User: The target is a DUF1492 domain-containing protein from Streptococcus: MSRNQTKAELMLKRLKGLKLSIRELEKEMNCSNILITSPQFSDMKVSGGIRQSQEDKNIAIISQNEWYLDKISELQKEKTKLLDNIYKLDDIGQINVLIAAYLTYDTFEEAWDGLNISSSTFYSIKRKAIIKLNEVISK

The starting nanobody, numbered sequentially along its chain, is: EVQLVESGGGLVQPGGSLTLSCAASGFTFSEHVMAWYRQAPGKKRELVAFIRADGHTAYMDSVKGRFTISRDNAKNSVYLQMNSLRAEDTAVYYCAAGLSLLNLNSWGQGTLVTVSS

Structure prediction before any mutation:
């Protein structure tokens, strides 16, 4: 049976999605820099048989990095806005559980292990935290 | 130069009270979130309380009702009033500042609070 997700649950899913998207863009930027500077890229010919100079390779690296950094910056701004909602809670334990669950760690098990609490304590706090978060963002 | 200087730590008996102060300089205090962290021997540093520029406060569960964070923008200072102190409150307390809780760039040197009979 499907149930409607609260605004808080949707926000937390988006937050995790932003984390993963930023991670992937950073990986793509690093891989593309390696490709641009590789011997294979250095020997490539463009249409018309013109060899790329060292200046052309440097320009390509700078331009590609700018695109990735601009995109990452956009996503970071949105991530920061969503995280600001979590920091509107008045219970630091609830804040810590949400940050661990949706930002710091990739799985909930890693999150409660990292917090040094039991799984039952983790889920009890998370449930309360999501209720409070939904009250904060629905106003 | 950014500086955060904590004061007010000391030895106190269980049930007693202390007020920690943190004097800030070198940045626009009124725009910053201010936080108190603590670190007990052998434990990880933990966030105790914070106060946003707009006055919003938050506390860790074990100090709610006993600790009060406040700020005085005219004096560029943040305070932690600690009442009903317990042995588990023994720690070095650190003042921290930043434009957001995700970016606390400035830290004090710490002030020791010991709660012992």
């Amino acid at each position: 049976m499907s149930r409607n997700q609260t605004k808080a649950e949707l926000m937390l899913k988006r937050l995790k999605g932003l984390k993963l998207s930023i991670r992937e863009l950073e990986k793509e930027m690093n891989c593309s820099n390696i490709l641009i500077t590789s011997p294979q890229f250095s020997d490539m010919k463009v249409s018309g048989g013109i060899r790329q100079s060292q200046e052309d390779k440097n320009i390509a690296i700078i331009s590609q990095n700018e695109w990735y950094l601009d995109k990452i910056s956009e996503l970071q701004k949105e991530k920061t806005k969503l995280l600001d909602n979590i920091y509107k809670l008045d219970d630091i334990g609830q804040i810590n559980v949400l940050i661990a669950a949706y930002l710091t760690y990739d799985t909930f098990e890693e999150a409660w292990d990292g917090l040094n609490i039991s799984s039952s304590t983790f889920y009890s706090i998370k449930r309360k935290a999501i209720i409070k978060l939904n009250e904060v963002i629905s106003k | 130069e950014v500086q955060l200087v904590e004061s007010g730590g000391g030895l106190v008996q269980p049930g007693g009270s202390l007020t920690l102060s943190c004097a800030a300089s070198g940045f626009t205090f009124s725009e910053h979130v201010m936080a108190w962290y603590r670190q007990a021997p052998g434990k990880k540093r933990e966030l105790v309380a914070f106060i946003r520029a707009d006055g919003h406060t938050a506390y860790m569960d074990s100090v709610k009702g006993r600790f009060t964070i406040s700020r005085d923008n005219a004096k560029n200072s943040v305070y932690l009033q600690m009442n009903s102190l317990r042995a588990e409150d023994t720690a070095v307390y650190y003042c921290a500042a930043g434009l957001s809780l995700l970016n606390l760039n400035s830290w004090g040197q710490g002030t020791l609070v010991t709660v012992s009979s």

Everything said here about structures and binding is computed, not measured.

The binder's Leu102, in CDR3, rests against the target's Leu83 and Tyr87. After Leu102Asp, how well does it bind?

Reply: Better than before, the predictions say, so this design becomes the baseline. Asp102 keeps the Leu83 contact and loses Tyr87, which does not explain the gain.

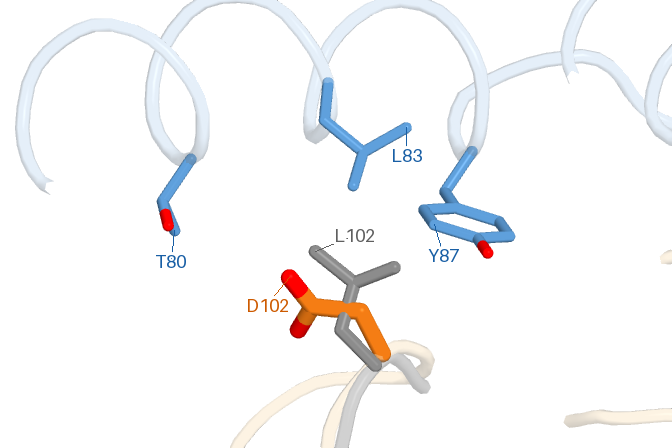
Leu102Asp beside target Thr80, Leu83 and Tyr87, with the old side chain gray, the new one orange and target residues blue. Each close-up shows one of several predicted models, with close polar atoms joined by dashes; only those that persist from model to model count as bonds in the text.

User: His56, in CDR2, hydrogen-bonds to the target backbone at Lys88 and Leu89 and touches Lys88 and Asp90. Does His56Phe improve affinity?

Reply: No, predicted affinity drops sharply, and no reliable binding arrangement emerges. Phenylalanine lacks histidine's ring nitrogens, so losing those hydrogen bonds is a likely cause.

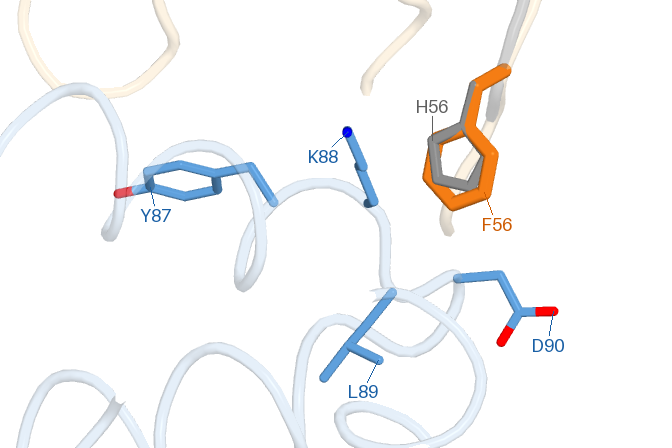
His56Phe laid onto the earlier design's pose, near target Lys88, Leu89 and Asp90.

User: How does His56Tyr, replacing the same backbone-binding histidine, stack up against the baseline?

Reply: Far behind in predicted binding, and the binder cannot be placed with confidence. Tyrosine can hydrogen-bond, but its hydroxyl probably sits too far out to stand in for histidine.

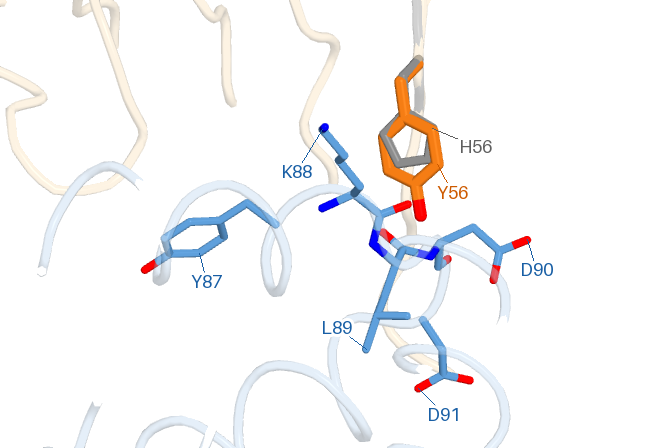
His56Tyr laid onto the earlier design's pose, near target Tyr87 through Asp91.

User: Ala58, in CDR2, lies against the target's Asp90. How well does the binder do after Ala58Leu?

Reply: It is predicted to bind much less well, with no dependable pose. The neighboring binder residue, Tyr59, pairs backbone to backbone with target Asp90 and Ile92, and leucine may obstruct that close approach.

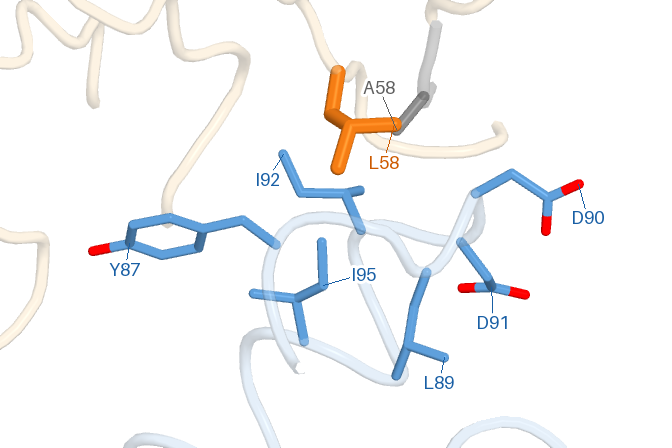
Ala58Leu with target Tyr87, Asp90, Ile92 and Ile95.

User: Arg52, also in CDR2, forms a salt bridge with the target's Asp84. Does Arg52His improve affinity?

Reply: No, computed affinity falls steeply, and the binder's placement becomes uncertain. Histidine is shorter and mostly neutral, so it probably leaves Asp84 without a positive partner.

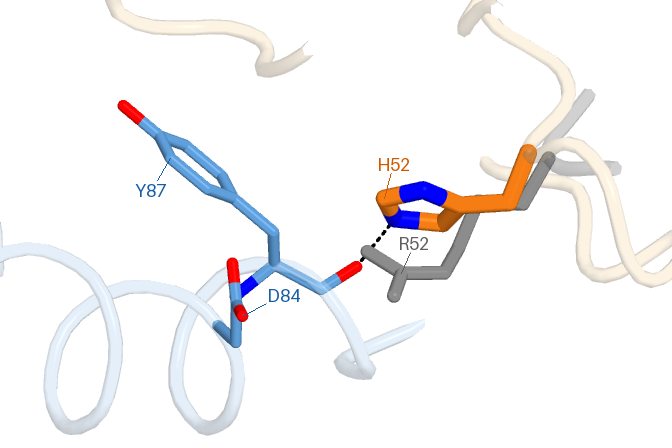
Arg52His with target Asp84 and Tyr87.

User: Ser100, in CDR3, makes no consistent contact with the target. How does Ser100Arg compare with the baseline?

Reply: It comes out ahead in predicted binding and joins Asp102 in the baseline. Arg100 reaches the target helix, touching Thr80 and forming a salt bridge with Asp84, while Arg52 loses its own bridge there. The gain may come from covering more of the helix while keeping Asp84 paired.

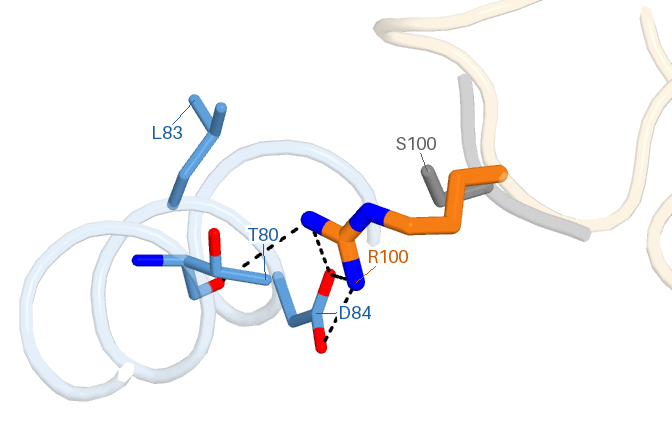
Ser100Arg with target Thr80, Leu83 and Asp84.

User: Arg100 now touches target Thr80 and pairs with Asp84. After Arg100Leu, how well does the binder bind?

Reply: Less well, by prediction. Leucine still touches Thr80, and the binder's Arg52 resumes its bridge to Asp84. A nonpolar contact alone apparently cannot match what arginine offers.

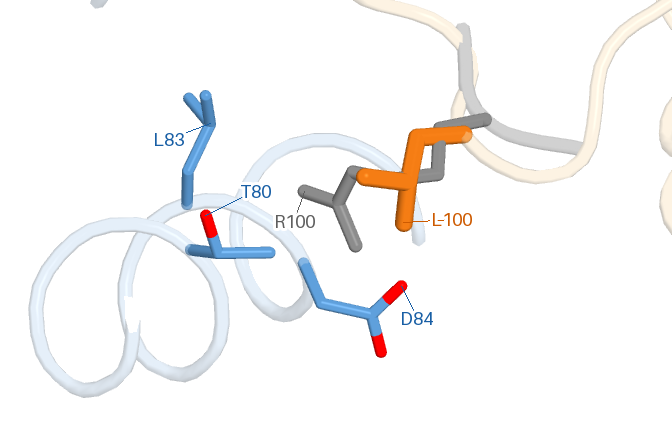
Arg100Leu with target Thr80, Leu83 and Asp84.

User: Back at His56, which holds the target backbone at Lys88 and Leu89, does His56Arg improve affinity?

Reply: No, modelled affinity drops. Arg56 still touches Lys88, but the backbone hydrogen bonds and the Asp90 contact are gone. Its positive charge also lies near that of Lys88, which probably adds repulsion.

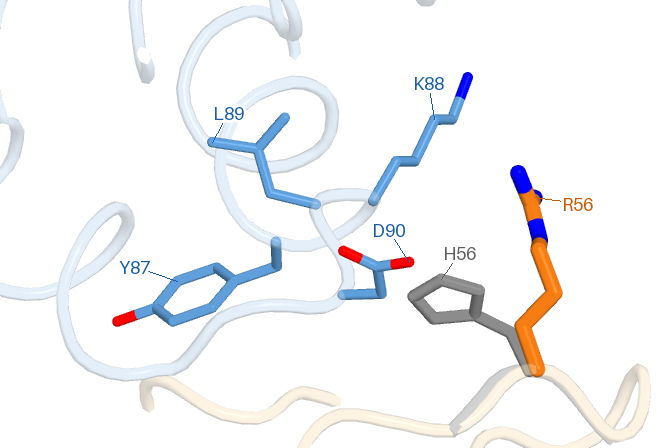
His56Arg with target Lys88, Leu89 and Asp90.

User: Arg100Tyr replaces the arginine that meets target Thr80 and Asp84. How does it stack up?

Reply: Far behind the baseline in the predictions. Tyr100 leans on Thr80, and the Asp84 bridge returns to Arg52. Losing the charge probably hurts, though these contacts do not explain why tyrosine fares worse than leucine.

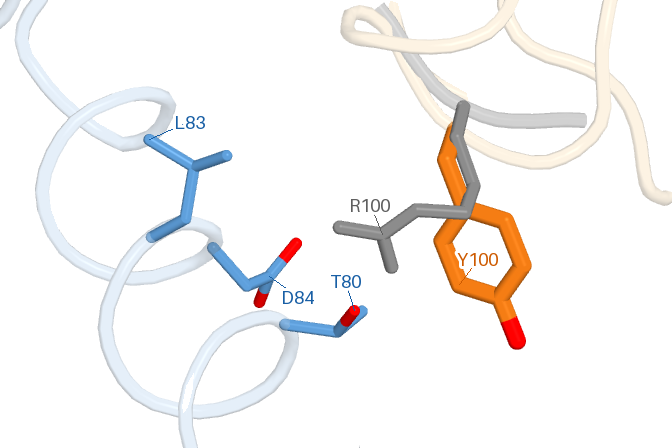
Arg100Tyr with target Thr80, Leu83 and Asp84.

User: How is binding after Arg100Asn, at that same spot facing Thr80 and Asp84?

Reply: It is expected to be weaker. Asn100 finds no lasting contact, and Arg52 again takes over the bridge. Asparagine is neutral and seems too short to reach the helix.

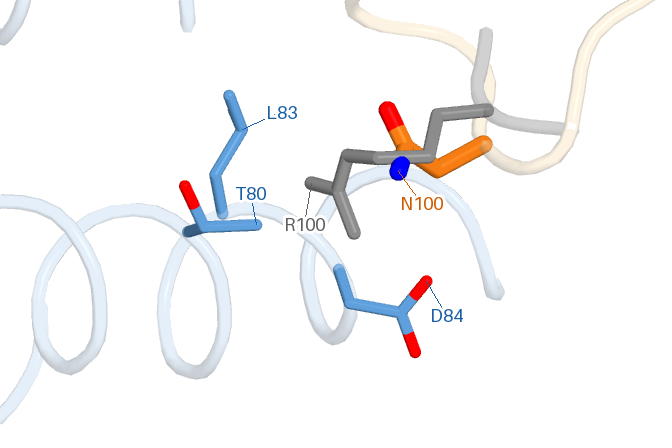
Arg100Asn with target Thr80, Leu83 and Asp84.

User: Does Arg100Glu, another swap of Asp84's partner, improve affinity?

Reply: No, predicted affinity drops a long way. Glu100 has no stable contact with the target, although Arg52 regains its bridge. The negative side chain is probably repelled by Asp84.

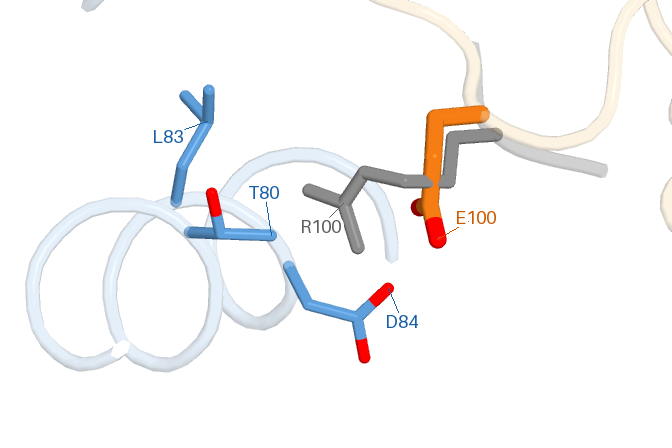
Arg100Glu with target Thr80, Leu83 and Asp84.

User: The binder's Asp102 touches only the target's Leu83. Where does Asp102Tyr stand against the baseline?

Reply: Behind it in computed binding. Tyr102 lies against target Thr80, Leu83 and Tyr87 and hydrogen-bonds to Asp84, so the contacts do not account for the loss. As with leucine here, touching more of the target does not make a better design.

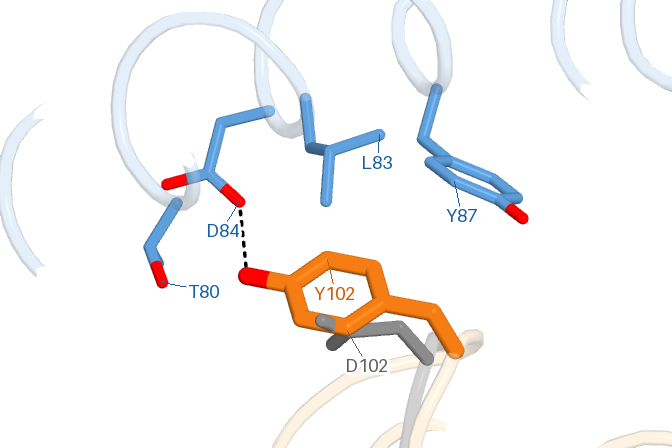
Asp102Tyr with target Thr80, Leu83, Asp84 and Tyr87.

User: Ala58 still sits against target Asp90. After Ala58Trp, how well does the binder bind?

Reply: Much less well, according to the predictions, which yield no convincing complex. The bulky indole probably cannot fit where the two backbones meet.

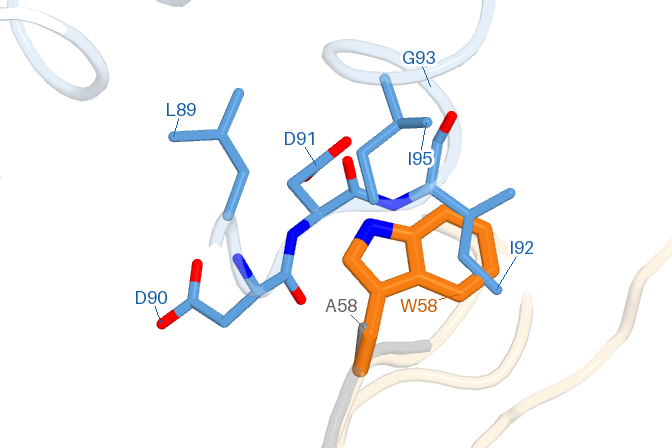
Ala58Trp laid onto the earlier design's pose, near target Asp90, Asp91, Ile92 and Ile95.

User: With Arg100 in the baseline, Arg52 only grazes target Asp84 and Tyr87. Does Arg52His improve affinity in this setting?

Reply: No, predicted affinity is about steady, and the baseline keeps Arg52. His52 hydrogen-bonds to the backbone of Tyr87. This swap is very costly alongside Ser100, so it is probably tolerated here because Arg100 can pair with Asp84.

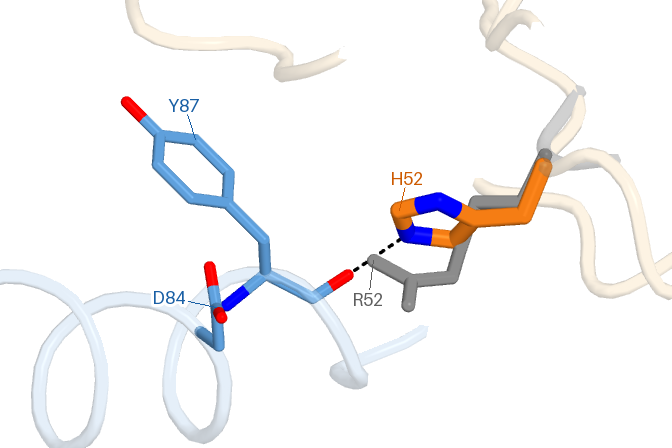
Arg52His with target Asp84 and Tyr87.

User: Leu101, in CDR3, rests on the target's Tyr87. How does Leu101Met stack up?

Reply: Ahead in predicted binding, so it is carried forward. Met101 stays on Tyr87, while the binder's Phe50 picks up contact with that residue and Arg52 recovers its bridge to Asp84. The flexible, unbranched methionine may let these neighbors settle closer to the helix.

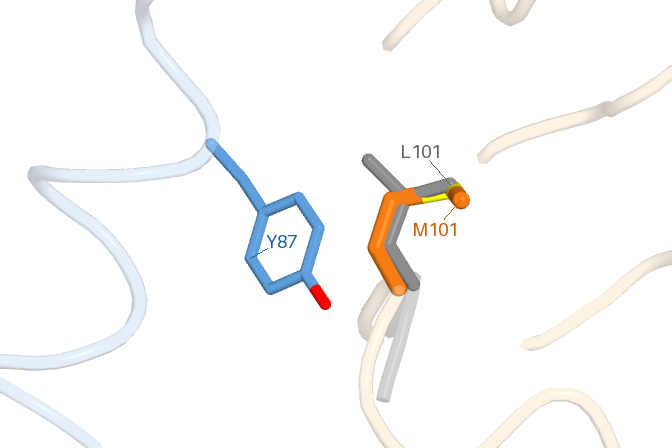
Leu101Met with target Tyr87.

User: How is binding after Ala58Asn, replacing the alanine beside target Asp90?

Reply: Far weaker by prediction, with no trustworthy pose. Polar asparagine fares poorly just as leucine and tryptophan do, which suggests that size is the problem.

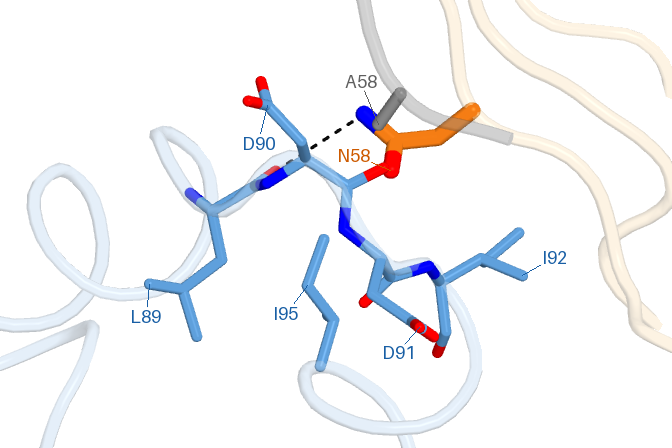
Ala58Asn with target Asp90, Asp91, Ile92 and Ile95.

User: Which design ranks highest overall?

Reply: The one combining Ser100Arg, Leu101Met and Leu102Asp. It is predicted to bind far better than the start, and its interface is modelled with confidence.

Its sequence is: EVQLVESGGGLVQPGGSLTLSCAASGFTFSEHVMAWYRQAPGKKRELVAFIRADGHTAYMDSVKGRFTISRDNAKNSVYLQMNSLRAEDTAVYYCAAGLRMDNLNSWGQGTLVTVSS

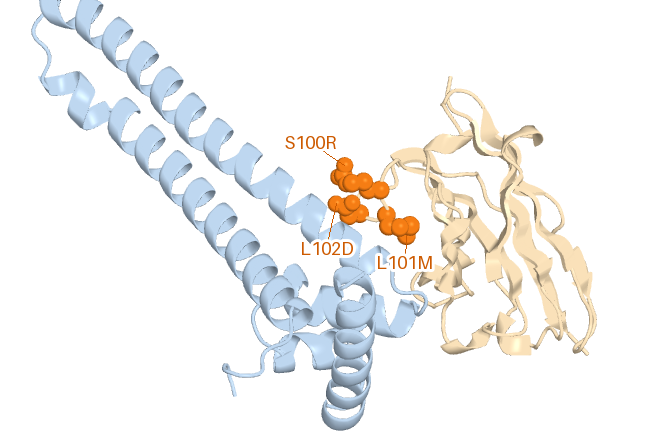
The whole final complex, with the target pale blue, the binder pale orange and the side chains that differ from the start as orange spheres.

User: What does this target want from a binder?

Reply: The predictions favor a close fit between CDR2 and the target from Lys88 to Ile92. The binder's His56 hydrogen-bonds to the target backbone, Tyr59 does so through its own backbone, and small Ala58 seems to leave room for that approach. From the framework, Lys64 pairs with target Asp91.

They also favor nonpolar cover for the target's Tyr87, Ile92 and Ile95. The binder's Phe50 touches all of these, Leu47 meets Ile92, and methionine is preferred to leucine at 101, against Tyr87.

The target's Asp84 appears to need a positive partner. Arginine at binder position 52 or 100 can serve, and in the top design Arg52 makes the bridge while Arg100 lies against Thr80. At 102, aspartate is preferred to leucine or tyrosine, for unclear reasons.

The predictions argue against replacing the binder's His56 with larger aromatics or arginine, enlarging Ala58, putting neutral or acidic residues at 100, or removing Arg52 when nothing else can pair with the target's Asp84.